Interviewer: Which surface does this minibinder cover on its target, a DUF4268 domain-containing protein from Phyllobacteriaceae?

The target is: MTYNDLKTEVIKRFWLHMFGRHKGEMLHGKAQPVGARWHAMPELGLAISITTGIDFVRVFVRTTDGGKASKLRERLTHWQDELVPALGAPLKSPGESDRFFSIRLDLDMNDEGNWDQAADFLWETSQRYEKALGQTLGGTTA

The starting binder is: MKEVGEELKDMNDSSIYLFMSDMIDQYYDQMSEDDQRFARRLRYLMKHDLPALIRTVRRVLLGE

Here is the predicted structure of the unmutated complex.
Amino acid sequence: MTYNDLKTEVIKRFWLHMFGRHKGEMLHGKAQPVGARWHAMPELGLAISITTGIDFVRVFVRTTDGGKASKLRERLTHWQDELVPALGAPLKSPGESDRFFSIRLDLDMNDEGNWDQAADFLWETSQRYEKALGQTLGGTTA
Amino acid sequence: MKEVGEELKDMNDSSIYLFMSDMIDQYYDQMSEDDQRFARRLRYLMKHDLPALIRTVRRVLLGE
């Protein structure tokens, strides 16, 4: 996994832009240098990750405990007939072992003219993911 | 690391896992040899012993 190509200063400014545009409850640090934010759903043993790279933004589901990644995958597989259409992504993309339901939007993140579109994609997709995961998996335990 | 420690101070265990995992992914190649060795130990703990990961991060980076 390599997404170091976007400079730290750009990453910080993008997150400031996004959370100014969408006042969300993602984990935190308005100027944080990491190219990811997360909404943890600890009752489900998973988190929704939003990420930026140099030429894409992405949303996916991941474990909050690396030792339980296989159990999470098994549970998501059990519900995939409901989750795939609700999330709009396959359970696993080729080459991704522990990132589930990954959706990517390709755009140049060094171009600030793309930031509204990137922020809207990340926000709207993460909201859809939270709703669908909560509705489908709510009341079941990781 | 001081800024990281302050941000981690109020995090629950899941947030600590997620943050440390992505910090290592993003910055590993920019770390000193000593920090890379520590990061590799954290990676092992992420896969094999989450409670030990959390104790290690809290003890070493937060002074607990």
């Amino acid at each position: 996994m390599t997404y170091n190509d976007l400079k730290t200063e750009v990453i910080k400014r993008f997150w400031l832009h996004m959370f100014g545009r969408h006042k969300g409850e993602m984990l935190h640090g308005k100027a944080q240098p990491v190219g990811a934010r997360w909404h943890a759903m600890p009752e489900l043993g998973l988190a929704i990750s939003i990420t930026t790279g140099i030429d894409f933004v992405r949303v996916f589901v991941r474990t909050t405990d690396g030792g339980k990644a296989s159990k999470l995958r098994e549970r998501l597989t059990h519900w995939q007939d409901e989750l795939v259409p609700a999330l709009g992504a396959p359970l696993k993309s080729p080459g991704e072992s522990d990132r589930f339901f990954s959706i990517r939007l390709d755009l140049d993140m060094n171009d600030e003219g793309n930031w509204d579109q990137a922020a809207d994609f990340l926000w709207e997709t993460s909201q859809r993911y939270e709703k669908a995961l909560g509705q489908t998996l709510g009341g079941t335990t990781a | 690391m001081k800024e990281v420690g302050e941000e981690l101070k109020d995090m629950n265990d899941s947030s600590i896992y997620l943050f440390m995992s992505d910090m290592i992914d993003q910055y590993y190649d920019q770390m000193s040899e000593d920090d890379q060795r520590f990061a590799r130990r954290l990676r092992y703990l992420m896969k094999h012993d989450l409670p030990a990961l959390i104790r290690t991060v809290r003890r070493v980076l937060l002074g607990e």

Designer: Mainly through helix 2, it covers the target's strand residues W38, A47 and R62, and the loops around V34 and D65. All structures and outcomes here are computed, so they are plausible but unconfirmed by measurement.

Interviewer: What does the first step, E7Y+Y17G+L50F, do?

Designer: It ranks far lower than the start, with no reliable placement on the target. Glycine removes the binder's Y17 ring, which lies against target T64, D65 and G66 and hydrogen-bonds to the G66 backbone. Glycine may also loosen helix 2, though no substitution is isolated here.

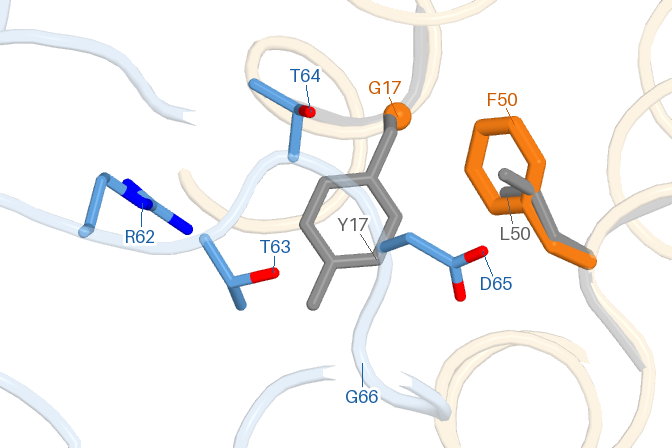
Y17G+L50F is overlaid on the earlier pose near target T64, D65 and G66, with old side chains gray, new ones orange and target residues blue. The close-ups each come from a single predicted structure, whose polar contacts are dashed; the discussion ignores those that don't recur across predictions.

Interviewer: And L18A+Q30R?

Designer: It is predicted to be very harmful, leaving the binding mode uncertain. Binder L18 nestles among target W38, A47, R62 and T64, a space alanine probably cannot fill. Binder Q30 has no lasting contact, making it the weaker suspect.

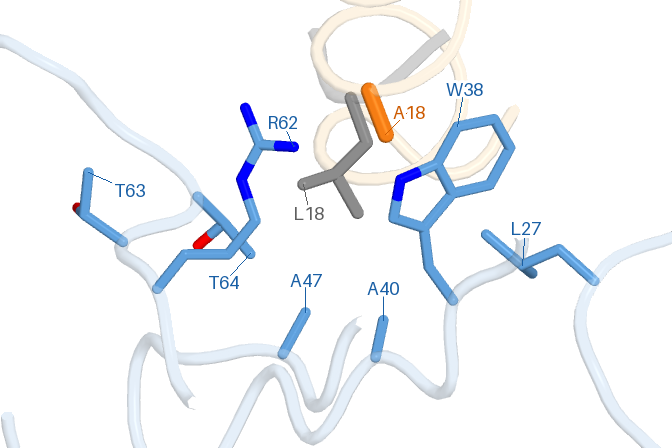
L18A is overlaid on the earlier pose near target W38, A47 and R62.

Interviewer: What about F19K+Q26S?

Designer: That is expected to hurt greatly, and no convincing complex emerges. Lysine puts a charge where binder F19 meets target W38. Serine is probably too short to copy the hydrogen bonds from binder Q26 to the target backbone at P33 and G35.

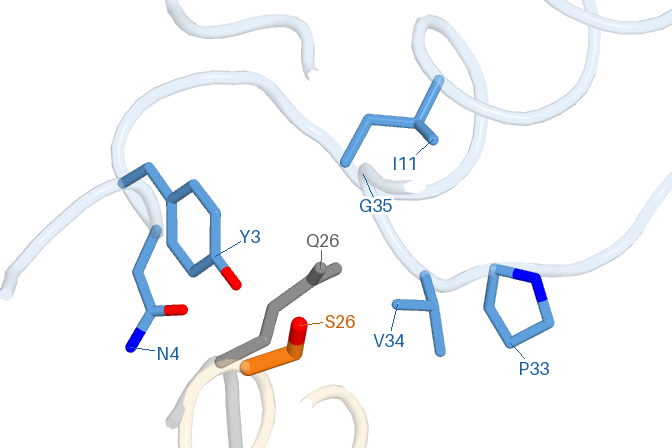
Q26S is overlaid on the earlier pose near target P33, V34 and G35.

Interviewer: How does E7Y+D10G+Y27F fare?

Designer: It ranks far higher and becomes the best design so far. In helix 1, E7 only grazes target Q32, whereas tyrosine rests against Q32 and P33. Binder F27 stays against target P33 but gives up hydrogen bonds to T8 and the P33 backbone. Loop position 10 makes no stable contact either way. The added aromatic packing may explain the gain, but the three share the credit.

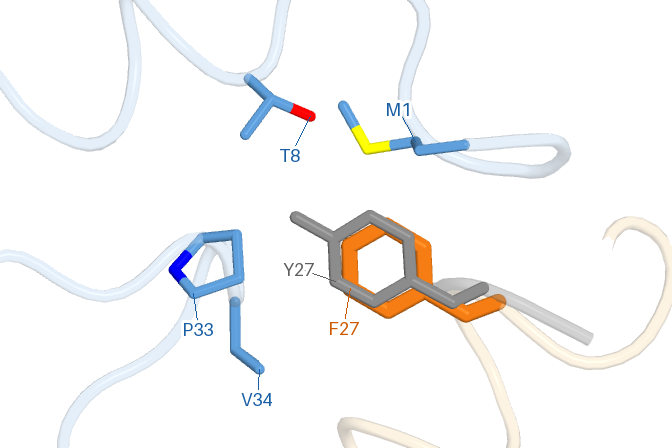
Y27F is shown with target T8 and P33.

Interviewer: On that background, what does S21D do?

Designer: It is computed to be unfavorable, so serine stays. Its hydrogen bond to target R62 becomes a salt bridge, while binder K47 loses a backbone hydrogen bond to target G67. Binder D22 already pairs with that arginine, so a second acid may crowd like charges together.

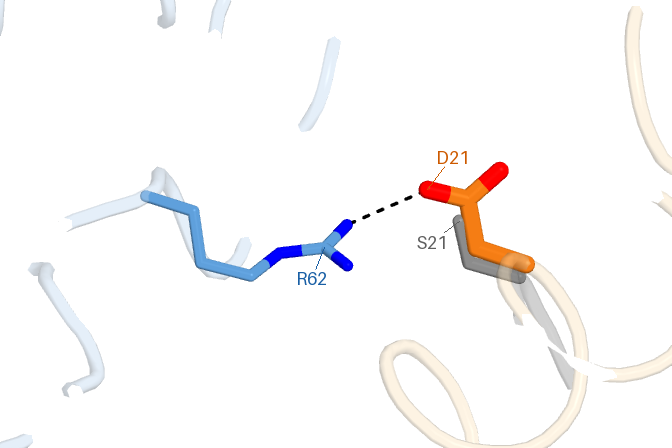
S21D is shown with target R62.

Interviewer: And M23Y?

Designer: It is predicted to be helpful and is carried forward. Both side chains reach from helix 2 to target V34, but the broad, rigid ring may cover that valine better.

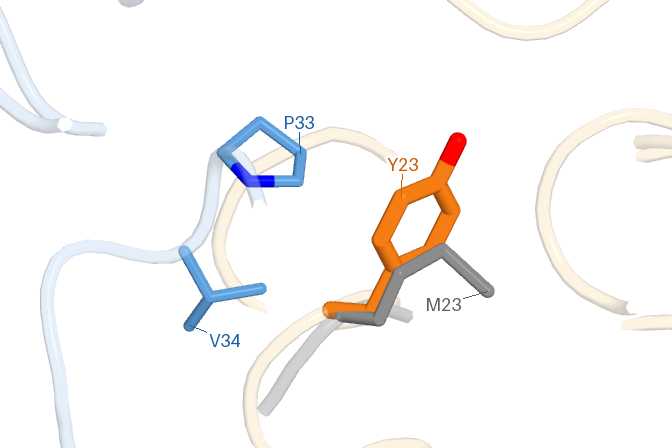
M23Y is shown with target P33 and V34.

Interviewer: What comes of S14T+R43K?

Designer: The pair ranks higher, and both join the best design so far. Binder S14 only skims target A40, P42 and T64, while threonine settles against T64, perhaps through its extra methyl group. Position 43 in helix 3 has no persistent contact before or after, though it could contribute indirectly.

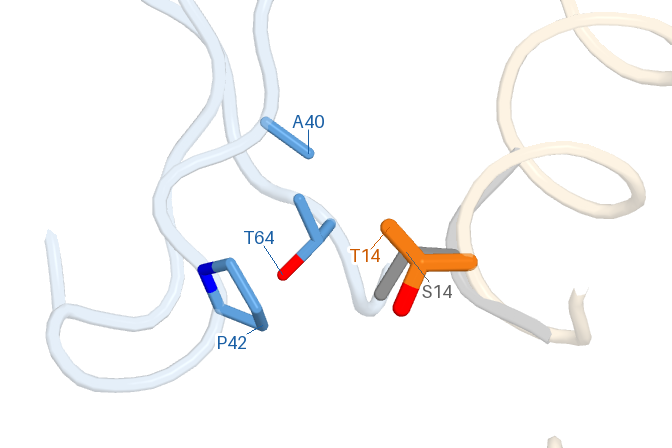
S14T is shown with target A40, P42 and T64.

Interviewer: What about Q26Y?

Designer: It is computed to be strongly unfavorable. The ring contacts target Y3 and N4, and binder D22 gains contact with target A36. However, glutamine's packing against target V34 and its hydrogen bonds to the P33 and G35 backbone disappear. Bulk apparently cannot replace those bonds.

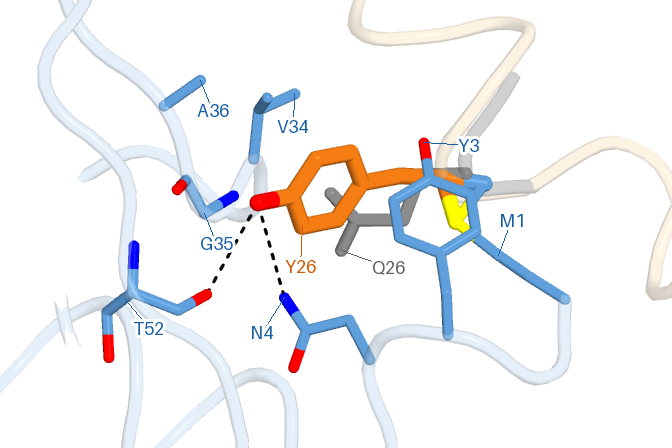
Q26Y is shown with target Y3, N4, V34 and G35.

Interviewer: And E6D+Y7Q+L18S?

Designer: This step ranks far lower, without a dependable docking. It removes the ring that contacts target Q32 and P33 and now hydrogen-bonds to K12. It also puts a small polar group in leucine's place beside target W38. Either loss could matter more than shortening binder E6, which only brushes target K30.

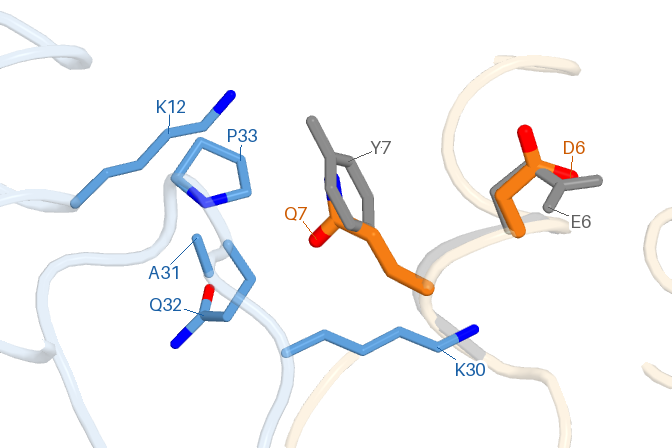
E6D+Y7Q is overlaid on the earlier pose near target K12, K30, Q32 and P33.

Interviewer: How does K9D+Q26S do?

Designer: It is expected to hurt badly. Binder loop residue K9 hardly reaches target K30, while aspartate gains a salt bridge and a backbone hydrogen bond there. But binder S26 keeps none of glutamine's contacts, which probably outweighs that gain.

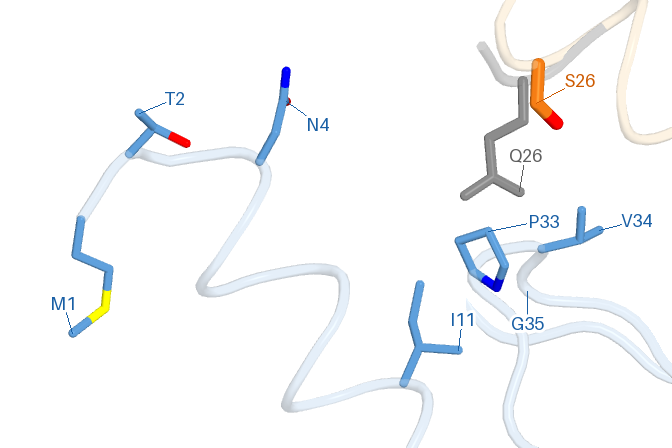
Q26S is shown with target N4, P33, V34 and G35.

Interviewer: What does K47H change?

Designer: It is predicted to be harmless but no improvement, so it is not kept. The lysine in helix 3 lightly touches target G66 and G67. Histidine sits against G66, a contact that seems to add little.

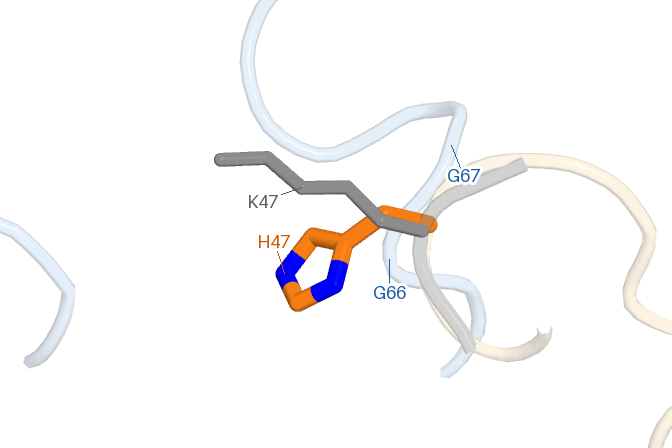
K47H is shown with target G66 and G67.

Interviewer: And Y7F+L50N?

Designer: That ranks much lower. Phenylalanine preserves packing with target Q32 and P33 but lacks the hydroxyl that bonds to K12. In helix 4, asparagine loses leucine's contact with target D65. Binder M46 also loses its backbone bond to target G66, and binder D49 approaches the like-charged target D65. New contacts from binder Y17 to target G66 and binder Q26 to target T2 apparently fail to compensate. Either substitution could be responsible.

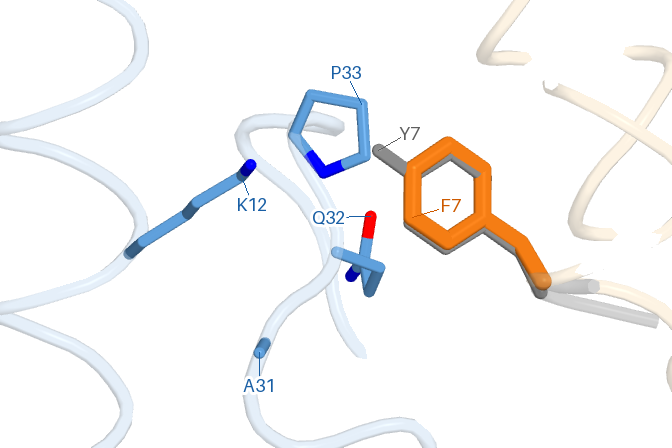
Y7F is shown with target K12, Q32 and P33.

Interviewer: What happens with L18E+F19I+Q26L?

Designer: It is computed to be highly unfavorable, with no trustworthy bound arrangement. Glutamate brings charge into leucine's largely nonpolar site. Isoleucine replaces a ring that now spans target Q32, V34 and W38, and a leucine side chain cannot make glutamine's hydrogen bonds. All three may contribute.

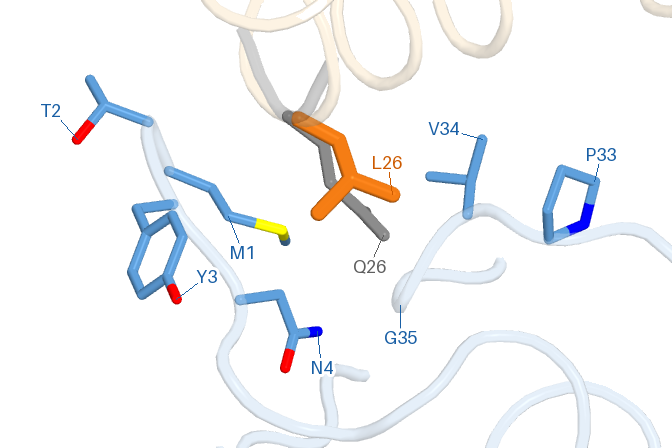
Q26L is overlaid on the earlier pose near target N4, P33 and G35.

Interviewer: What about Y17G+L50F?

Designer: It is predicted to be very harmful, and the binder's position is unresolved. Both original side chains lean on target D65, so losing one and enlarging the other may spoil the fit to that loop. Since the best design so far already has Y7, this pair could account for the first step's outcome too.

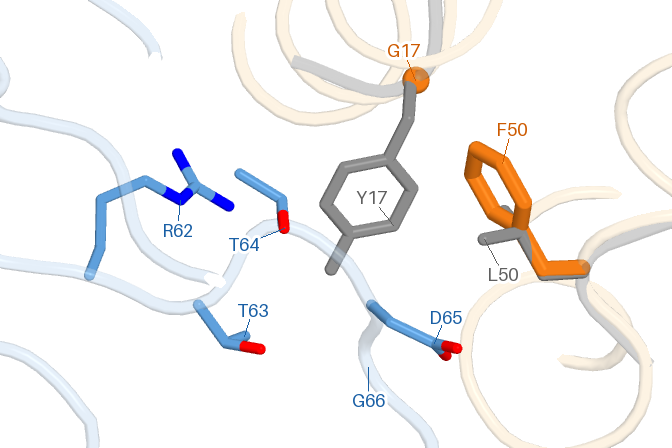
Y17G+L50F is overlaid on the earlier pose near target T64, D65 and G66.

Interviewer: And Y17Q+D25W+K47Y?

Designer: It ranks far lower and cannot be placed reliably. Glutamine probably cannot reproduce tyrosine's flat contact with target T64 and D65. The new rings might also crowd places where the binder only skirts the target, at M1 to Y3 for position 25 and at G66 and G67 for position 47.

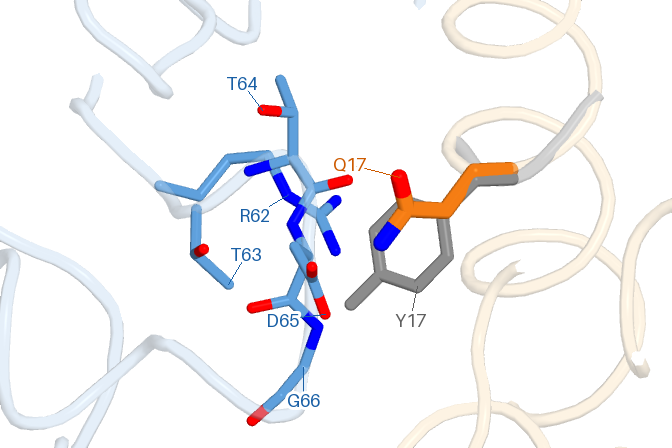
Y17Q is overlaid on the earlier pose near target T64, D65 and G66.

Interviewer: How about K47R+T56V?

Designer: It ranks about level and is not carried forward. Arginine, like lysine, only grazes target G66 and G67, and position 56 in helix 4 has no consistent contact with either side chain.

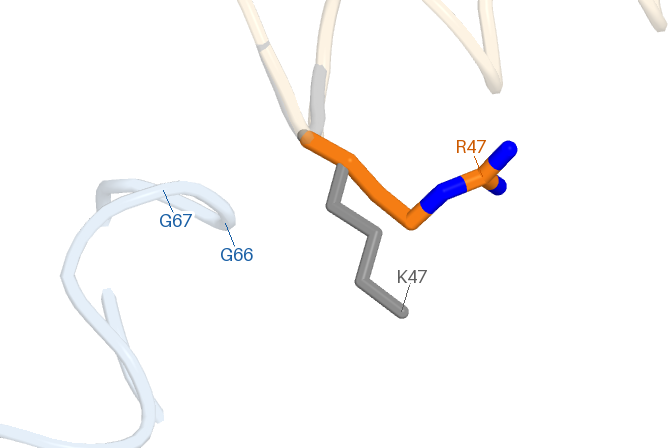
K47R is shown with target G66 and G67.

Interviewer: And L18V+F19L+F27S?

Designer: That is expected to hurt severely, with no clear binding mode. Binder positions 18 and 19 shrink beside target W38, and position 27 loses its ring against target P33. Reduced packing is a likely cause, but the effects cannot be separated.

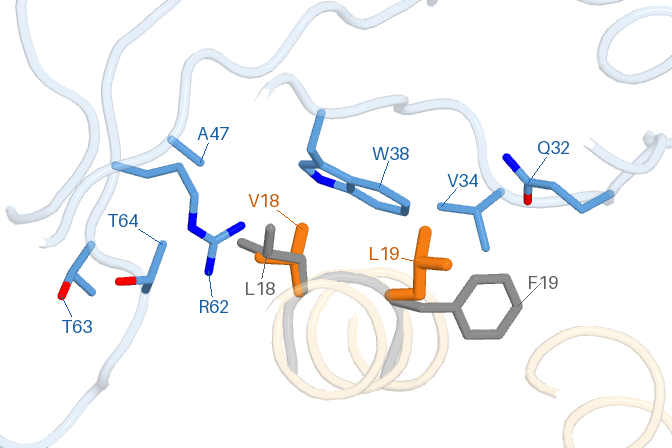
L18V+F19L is overlaid on the earlier pose near target V34, W38, A47 and R62.

Interviewer: Which design is best overall?

Designer: The one carrying E7Y+D10G+S14T+M23Y+Y27F+R43K, which ranks far higher than the start and has a confidently predicted interface.

Its sequence is: MKEVGEYLKGMNDTSIYLFMSDYIDQFYDQMSEDDQRFARRLKYLMKHDLPALIRTVRRVLLGE

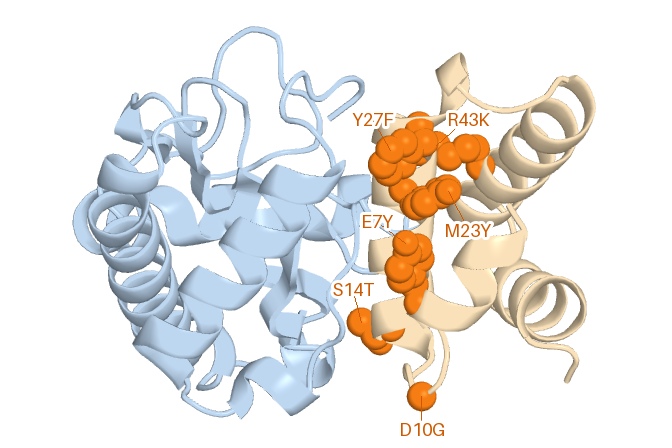
The whole final complex shows the target in pale blue and the binder in pale orange, with side chains that differ from the start as orange spheres.

Interviewer: What does this target want from a binder?

Designer: The predictions favor nonpolar L18 and F19 against target W38, with aromatic Y7, Y23 and F27 along the target's Q32 to V34 loop. Binder T14, Y17, L50 and the M46 backbone hold the target's T64 to G67 loop. Among polar contacts, they favor binder Q26 bonding to the target backbone, and binder S21 and D22 engaging target R62.

Single substitutions give the clearest advice: prefer tyrosine at binder position 23, but avoid it at 26, and avoid aspartate at 21. Combined ones argue against shortening Q26, removing the Y17 ring, or making L18 or F19 smaller or charged. Binder position 47 tolerates histidine or arginine without predicted gain.